A nanobody against an AlpA family phage regulatory protein

The target, an AlpA family protein from an unclassified Cellvibrio: MNLKVLRKPEVLATTGWSRSTLHVRIKENLFVPPISLGERAIGFLAHETDAVLAAMISGKSKEQIKALVASLVAQRKNEGATQ

The starting nanobody: QVQLVESGGGPVEAGGSLRLSCAASGRTSDITIMAWFRQAPGKEREFLSVLFLNGGVTSIADSVKGRFTMSRDPAKITVYLQMNGLKPEDTAVYYCAAGPRGAFPFFMAGPGPLDWGQGTQVTVSS

The two are predicted to dock like this:
């Protein structure tokens, strides 16, 4: 199991984005939101960030990327939850 | 300081298949992203597929989805492009590119250096 977590500086270095660009993309559902690591700490799931970046490299539309982000976030709710 | 070598190209009949390989050597510890591109005569380089080595996340251009598949060798820095249902318009030089995580923007046709192979010719006859 390779559930790697990236911190915001790592995400910014990977993308070349400013902090404000990252926040706008998250707000517009064009990037994945962070997860809580406890005690005010946040991170990003590496496989989720890679999926969005791969879609961007592939030329997917904004609509396709929003759908991908929604799917990734939905998978968070289903992980570990059997009902 | 990274060398990429493509192989597996050649002539093929329409409808046929080829499997391209790209092997990386040299200072490969920082390679995180590998991709396939192609360039037909008189045309701009076209993105085909990308793979993130950590976790194996892939994506493929819509133009070849369903026909081309990118994969990797889990034991070494080698990626593959399986090409099925080949058509004459797939005739091109196929290039492998690689870079670290910070090189992400350059895969989107931005300025800046990536490591590139010298390419392998694929020729699809009708």
């Amino acid at each position: 199991m390779n559930l790697k977590v990236l911190r915001k500086p790592e995400v910014l270095a990977t993308t070349g984005w400013s902090r404000s660009t990252l926040h706008v993309r998250i707000k517009e559902n064009l990037f994945v939101p962070p997860i809580s690591l406890g005690e005010r700490a946040i991170g990003f799931l590496a496989h989720e960030t890679d999926a969005v970046l791969a879609a961007m490299i592939s030329g997917k539309s904004k609509e396709q990327i929003k759908a991908l982000v929604a799917s990734l976030v939905a998978q968070r709710k289903n992980e570990g939850a059997t009902q | 300081q990274v060398q990429l070598v493509e192989s597996g190209g050649g002539p093929v009949e329409a409808g046929g298949s080829l499997r391209l390989s790209c092997a990386a050597s040299g200072r490969t510890s920082d390679i995180t992203i590998m991709a396939w591109f192609r360039q037909a005569p008189g045309k701009e380089r076209e993105f085909l597929s990308v793979l993130f080595l950590n976790g194996g996340v892939t994506s493929i251009a819509d133009s070849v989805k369903g026909r081309f598949t990118m994969s990797r060798d889990p034991a070494k820095i080698t990626v593959y492009l399986q090409m099925n249902g080949l058509k004459p318009e797939d005739t091109a030089v196929y290039y492998c590119a690689a870079g670290p995580r910070g090189a992400f923007p350059f895969f989107m046709a931005g300025p800046g250096p990536l490591d590139w192979g010298q390419g392998t010719q694929v020729t699809v006859s009708s």

The site is mostly helical, centred on target residues Asp50 to Ser58, with Thr14 and Thr15 alongside. The nanobody's Phe47, Val50, Phe52, Phe104, Phe107 and Met108 gather around target Ile57, while its Arg101 and Asp62 form salt bridges with target Asp50 and Lys60, respectively.

All structures and outcomes here come from computation, not measurement. Numbering is sequential along each chain, not by an antibody scheme, and residues belong to the nanobody unless marked as the target's.

1. Would Val50→Gln, Phe104→His and Phe107→Thr help or hurt the interaction with the target? All three original residues touch target Ile57; Val50 also meets target Ala54, and Phe104 target Thr15, Leu53 and Met56. Prediction: Hurt, badly. No reliable bound arrangement emerges, probably because polar side chains make a poor cover for a hydrophobic patch. The starting design remains the running best.

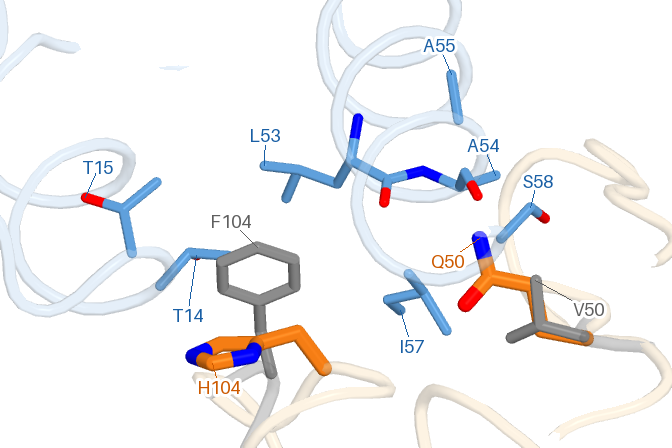
Phe104→His and Val50→Gln are overlaid on the earlier pose near target Leu53 and Ile57, with old side chains gray, new ones orange and target residues blue. The close-ups each come from a single predicted structure, whose polar contacts are dashed; a bond that most other predictions lack is treated as absent in the text.

2. Are Phe52→Lys and Pro105→Ser expected to enhance or reduce affinity? Phe52, in CDR2, lies across target Asp50, Leu53, Ala54 and Ile57; Pro105, in CDR3, grazes target Thr14 and Thr15. Prediction: Expected to reduce it sharply. The nanobody cannot be placed with confidence. Lysine could pair with aspartate, but that likely cannot replace a broad aromatic face against the helix.

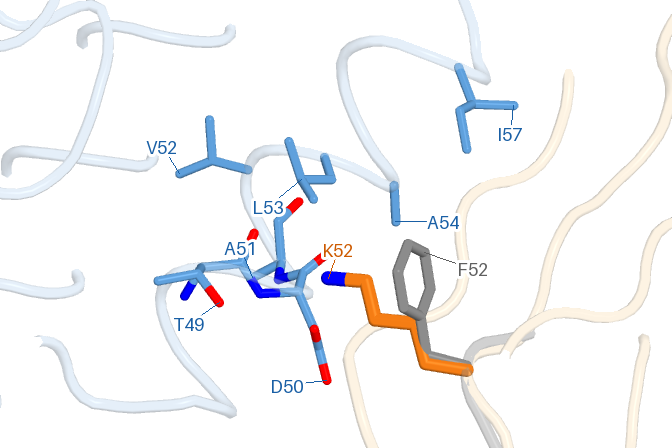
Phe52→Lys is overlaid on the earlier pose near target Asp50 and Leu53.

3. What happens to binding with Val50→Thr and Val57→Tyr? Both sit in CDR2, Val50 against target Ala54 and Ile57, Val57 against target Asp50 and Ala51. Prediction: It likely falls a long way. No convincing complex forms. Threonine may bury an unpaired hydroxyl, or tyrosine may be too bulky.

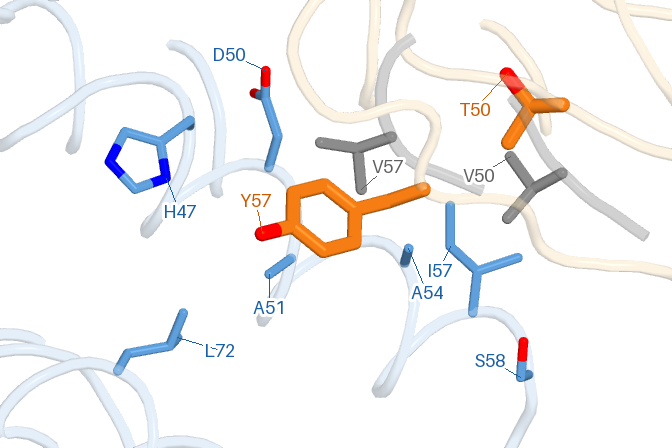
Val57→Tyr and Val50→Thr appear with target Asp50, Ala54 and Ile57.

4. Is the variant with Ser59→Gln, Gly102→Thr and Met108→Tyr a gain, a loss or neutral for binding? Ser59 touches target Ala54 and hydrogen-bonds to target Ser58, Gly102 skims target Ala13 and Thr14, and Met108 rests on target Met56 and Ile57. Prediction: Neutral. Gln59 lies against target Ala54 and Ala55, while the other two keep their predecessors' contacts. Hydrogen bonds to target Ser58 and from Ile60's backbone to target Lys60 disappear, suggesting they are dispensable or compensated. These mutations are not kept.

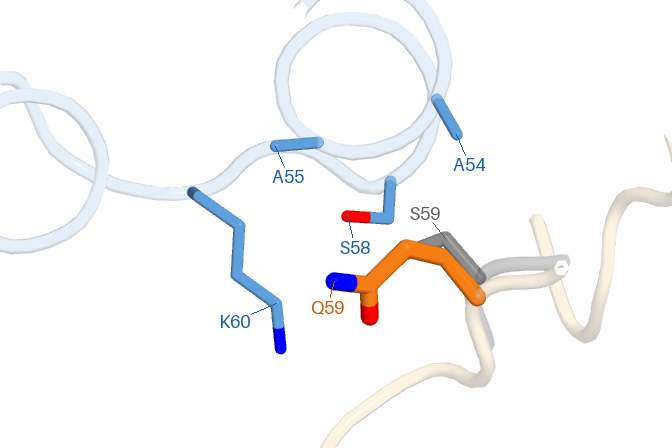
Ser59→Gln appears with target Ala54, Ala55 and Ser58.

5. How does the variant with Phe104→Trp and Pro105→Lys compare with the running best? Phe104 sits among target Thr15, Leu53, Met56 and Ile57, while Pro105 hardly reaches target Thr14 and Thr15. Prediction: It probably outperforms the running best. Trp104 keeps that packing, adds target Trp17 and hydrogen-bonds to the backbone of target Thr14 and Thr15. Lys105 only brushes the surface, and Arg101 stops packing against target Thr14. The larger ring with its NH donor is the likelier contributor, though neither mutation is tested alone. Both carry forward.

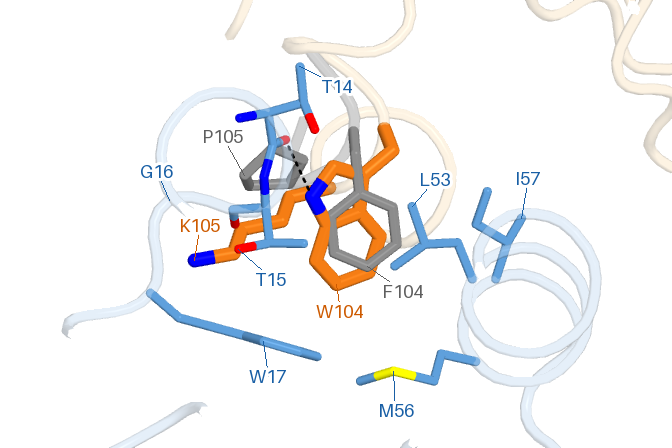
Phe104→Trp and Pro105→Lys appear with target Thr14, Thr15 and Trp17.

6. Would Val50→Tyr and Trp104→Met help or hurt? Val50 meets target Ala54 and Ile57; Trp104 links the backbone of target Thr14 and Thr15 to the hydrophobic patch. Prediction: Hurt, severely. The binding position becomes uncertain. Methionine is hydrophobic but has neither a ring nor a donor, and tyrosine may overfill valine's space.

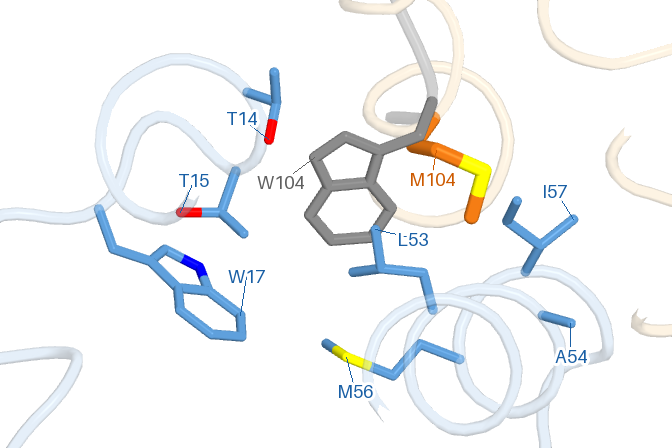
Trp104→Met is overlaid on the earlier pose near target Thr15, Trp17 and Leu53.

7. Are Trp104→Tyr and Phe107→Leu expected to enhance or reduce affinity? Both original CDR3 rings touch target Ile57, and Trp104 extends to target Thr15 and Trp17. Prediction: Expected to reduce it greatly. No dependable placement results. Tyrosine's donor sits differently from tryptophan's, and leucine offers less surface than phenylalanine, so shape may matter as much as chemical class.

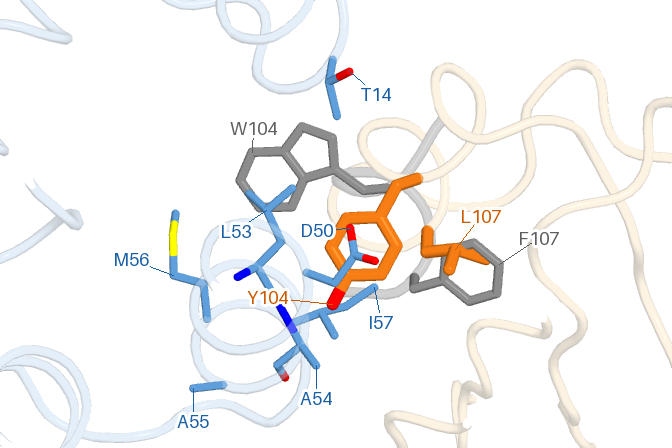
Trp104→Tyr and Phe107→Leu appear with target Leu53, Met56 and Ile57.

8. What happens to binding with Gly55→Ser and Gly102→Asn? Gly55, in CDR2, has no lasting target contact, and Gly102, in CDR3, just grazes target Thr14. Prediction: It likely goes up. Ser55 nestles against target His47 and Asp50, hydrogen-bonding to the aspartate. Asn102 settles onto target Thr14, and Arg101 regains its packing there. Small polar side chains seem to extend the rim without disturbing the core. Both mutations join the running best.

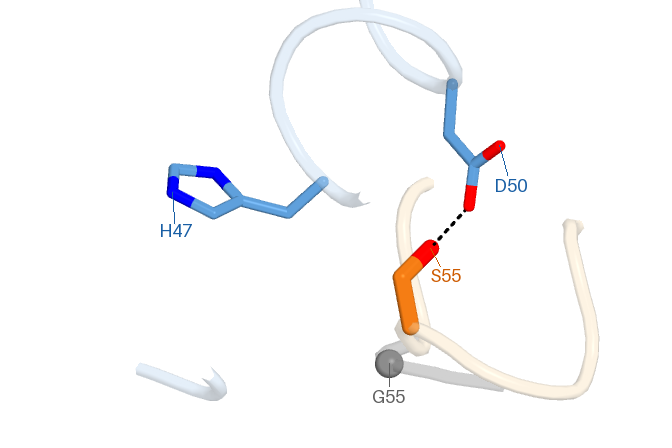
Gly55→Ser appears with target His47 and Asp50.

9. Is the variant with Asp30→Gly, Arg101→Lys and Phe106→Asp a gain, a loss or neutral? Arg101 rests on target Thr14, hydrogen-bonds to it and target Thr49, and pairs with target Asp50. Asp30, in CDR1, and Phe106, in CDR3, make no regular contact. Prediction: Gain. Lys101 loses those hydrogen bonds but keeps the salt bridge and packing, and also reaches target Leu53. Its slimmer tip may fit better. Gly30 and Asp106 stay off the target, so contacts cannot explain any part they play. All three carry forward.

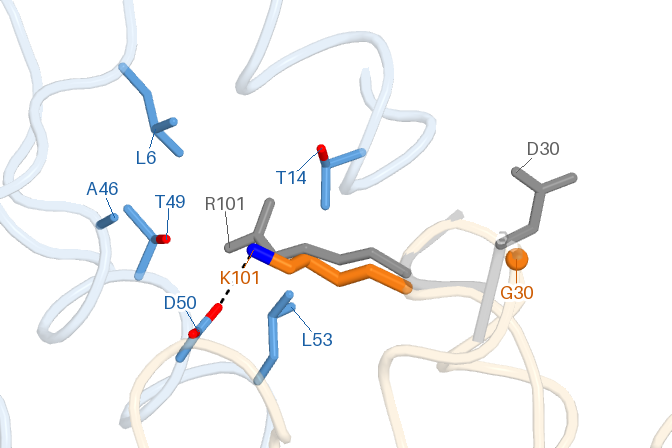
Arg101→Lys and Asp30→Gly appear with target Thr14, Asp50 and Leu53.

10. How does the variant with Phe52→Arg, Ser59→Phe and Phe107→Tyr compare with the running best? Phe52 spans the target helix from Asp50 to Ile57, Ser59 meets target Ala54 and Ser58, and Phe107 touches target Ile57. Prediction: It probably underperforms by a wide margin. No trustworthy complex emerges. A charge and a hydroxyl may be costly to bury, and a ring at 59 may crowd the helix.

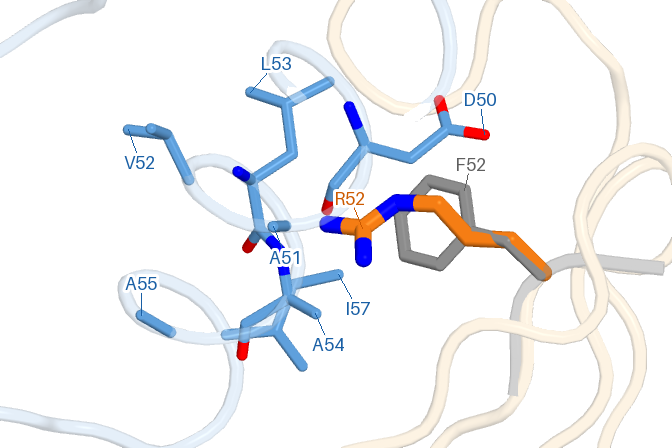
Phe52→Arg is overlaid on the earlier pose near target Asp50, Leu53 and Ile57.

11. Would Ser55→Gln and Val57→Lys help or hurt? Both original residues touch target His47 and Asp50, with Ser55 hydrogen-bonding to the latter and Val57 also meeting target Ala51. Prediction: Hurt, considerably. The nanobody finds no settled position. Despite the nearby negative charge, this edge may lack room for long side chains.

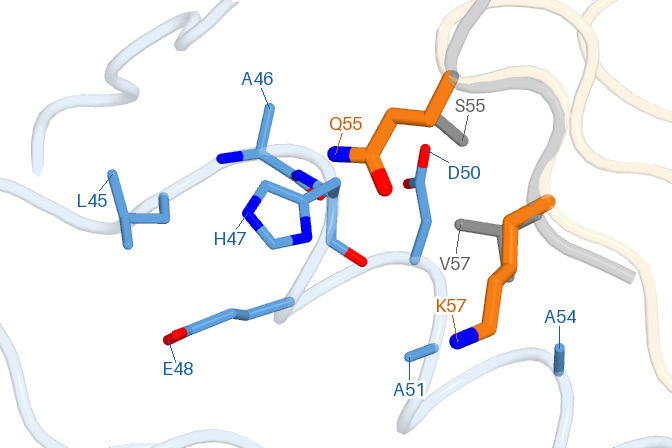
Val57→Lys and Ser55→Gln are overlaid on the earlier pose near target His47 and Asp50.

12. Are Ser59→Met, Lys101→Arg and Trp104→Gly expected to enhance or reduce affinity? Ser59 hydrogen-bonds to target Ser58, Lys101 pairs with target Asp50, and Trp104 sits among target Thr15, Trp17, Leu53, Met56 and Ile57. Prediction: Expected to reduce it steeply. No clear binding mode remains. Arginine at 101 is accommodated in earlier designs, so suspicion falls mainly on removing the tryptophan ring, though Met59 may contribute.

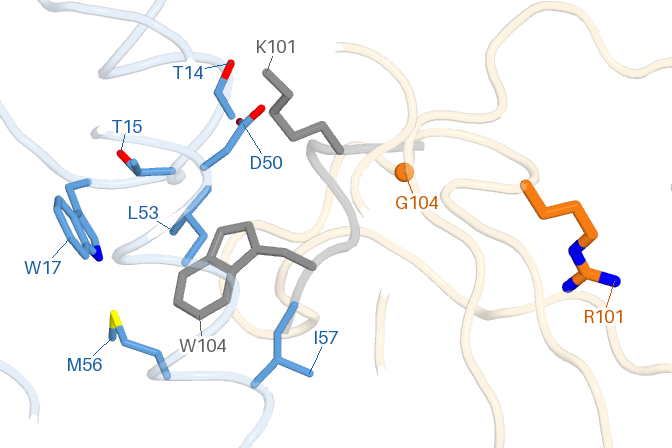
Trp104→Gly and Lys101→Arg are overlaid on the earlier pose near target Trp17, Asp50 and Leu53.

13. What happens to binding with Phe52→Lys and Met108→Asp? Phe52 covers target Asp50, Leu53, Ala54 and Ile57, and Met108 covers target Met56 and Ile57. Prediction: It likely drops sharply. The placement is again unreliable. Both new charges would have to shed water against largely nonpolar surface, a plausible penalty.

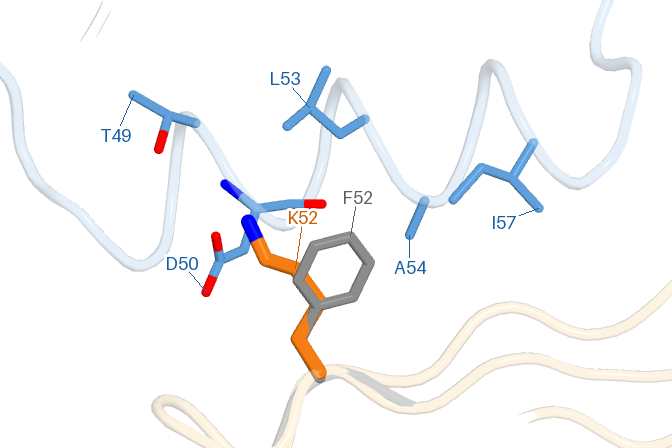
Phe52→Lys is overlaid on the earlier pose near target Leu53, Ala54 and Ile57.

14. Is the variant with Val57→Ile and Asn102→Pro a gain, a loss or neutral? Val57 touches target His47, Asp50 and Ala51, and Asn102 rests on target Thr14. Prediction: Loss, and a large one. The new isoleucine loses target His47, and Pro102 scarcely reaches target Thr14. Trp104, though unchanged, loses its hydrogen bonds to the target backbone and its contact with target Leu53. Proline may reshape CDR3 and displace the ring, but the isoleucine cannot be cleared of blame.

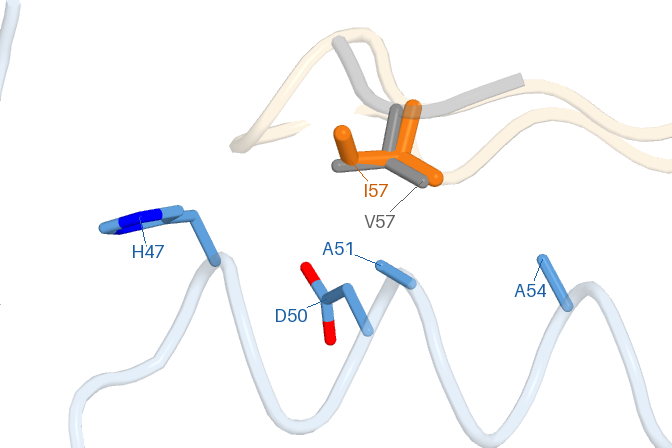
Val57→Ile appears with target His47, Asp50 and Ala51.

15. How does the variant with Val57→Ser and Ser59→Tyr compare with the running best? Val57 meets target His47, Asp50 and Ala51, and Ser59 target Ala54 and Ser58. Prediction: It probably falls far short. Ser57 hydrogen-bonds to target Asp50, and Tyr59 to the backbone of target His47 and Ala51, but the nanobody shifts. Pro111 and Leu114 now meet target Ile57, Phe52 leaves it, and Ser55 loses its packing. The new bonds apparently do not repay the disturbed fit.

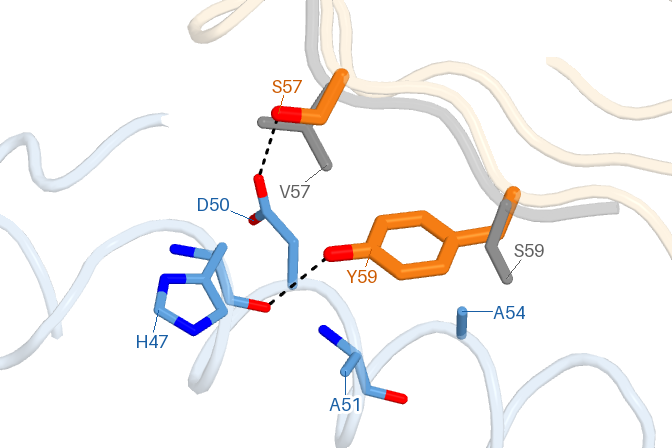
Ser59→Tyr and Val57→Ser appear with target His47, Asp50 and Ala51, the old binder overlaid on the new pose.

16. Would Ile31→Val and Pro111→Ser help or hurt? Neither Ile31, in CDR1, nor Pro111, in CDR3, consistently touches the target. Prediction: Neither, really. The replacements also stay clear, which probably explains the indifference. They are not kept.

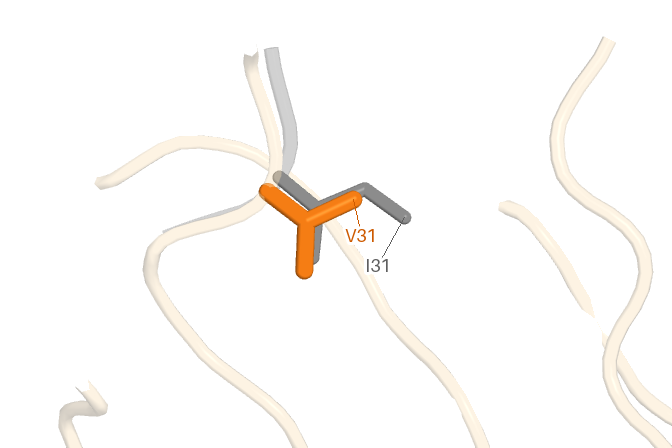
Ile31→Val appears with no target residue close enough to draw.

17. Are Ile33→Gly and Ser59→Ile expected to enhance or reduce affinity? Ile33, in CDR1, brushes target Ile57, while Ser59 meets target Ala54 and hydrogen-bonds to target Ser58. Prediction: Expected to reduce it heavily. No well-defined complex results. Glycine may remove support for neighbouring loops, and branched isoleucine may crowd the helix. The missing hydrogen bond seems insufficient as a cause, since the Gln59 variant manages without it.

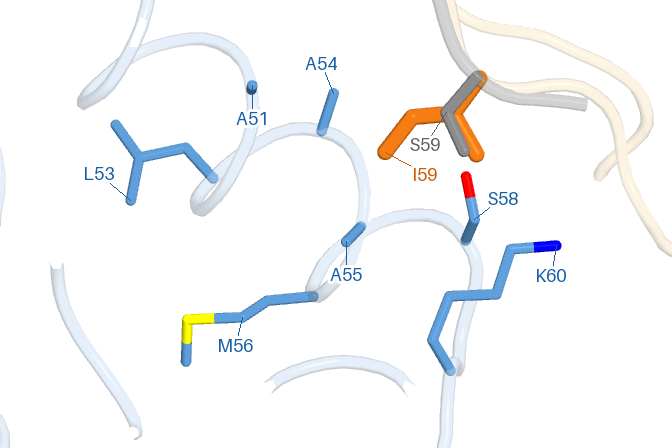
Ser59→Ile is overlaid on the earlier pose near target Ala54 and Ser58.

18. What happens to binding with Phe52→His and Lys101→His? Both original residues meet target Asp50 and Leu53, Phe52 extending to target Ile57 and Lys101 supplying a salt bridge. Prediction: It likely goes far down. The nanobody has no credible placement. Histidine is more polar than phenylalanine, shorter than lysine and mostly uncharged, so it probably fills neither role.

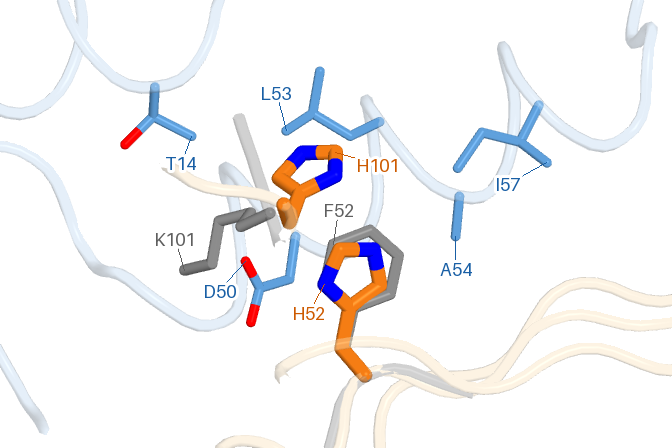
Lys101→His and Phe52→His are overlaid on the earlier pose near target Thr14, Asp50 and Leu53.

The best design overall is variant 9, predicted to bind far better than the start. It carries Asp30→Gly, Gly55→Ser, Arg101→Lys, Gly102→Asn, Phe104→Trp, Pro105→Lys and Phe106→Asp, and its interface is modelled with confidence.

Its sequence: QVQLVESGGGPVEAGGSLRLSCAASGRTSGITIMAWFRQAPGKEREFLSVLFLNSGVTSIADSVKGRFTMSRDPAKITVYLQMNGLKPEDTAVYYCAAGPKNAWKDFMAGPGPLDWGQGTQVTVSS

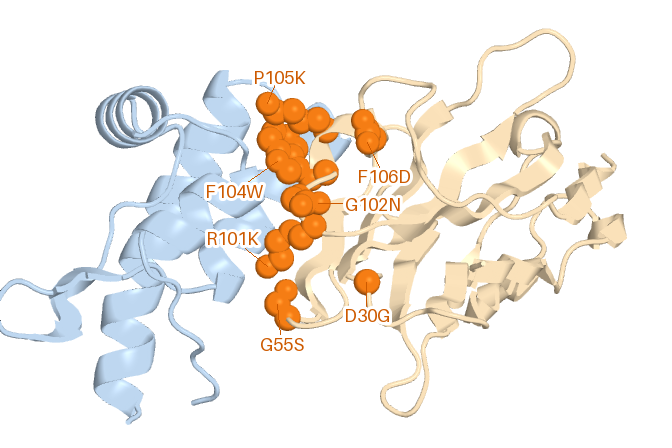
The final complex shows the target in pale blue, the nanobody in pale orange and side chains changed from the start as orange spheres.

So what does this target want? The predictions favor a hydrophobic cover over target Leu53, Ala54, Met56 and Ile57, supplied by Phe47, Val50, Phe52, Trp104, Phe107 and Met108, with tyrosine apparently tolerated at 108. Tryptophan at 104 seems especially apt because it both packs and hydrogen-bonds to the target backbone. Around that core they favor compact side chains, namely Ser55, Val57, Ser59 and Asn102, and complementary charges, with Lys101 facing target Asp50 and Asp62 facing target Lys60.

They disfavor charged or polar replacements in the core, bulky or branched residues at 59, longer side chains at 55 and 57, and proline at 102. Because every variant combines mutations, these preferences are inferences from the pattern as a whole.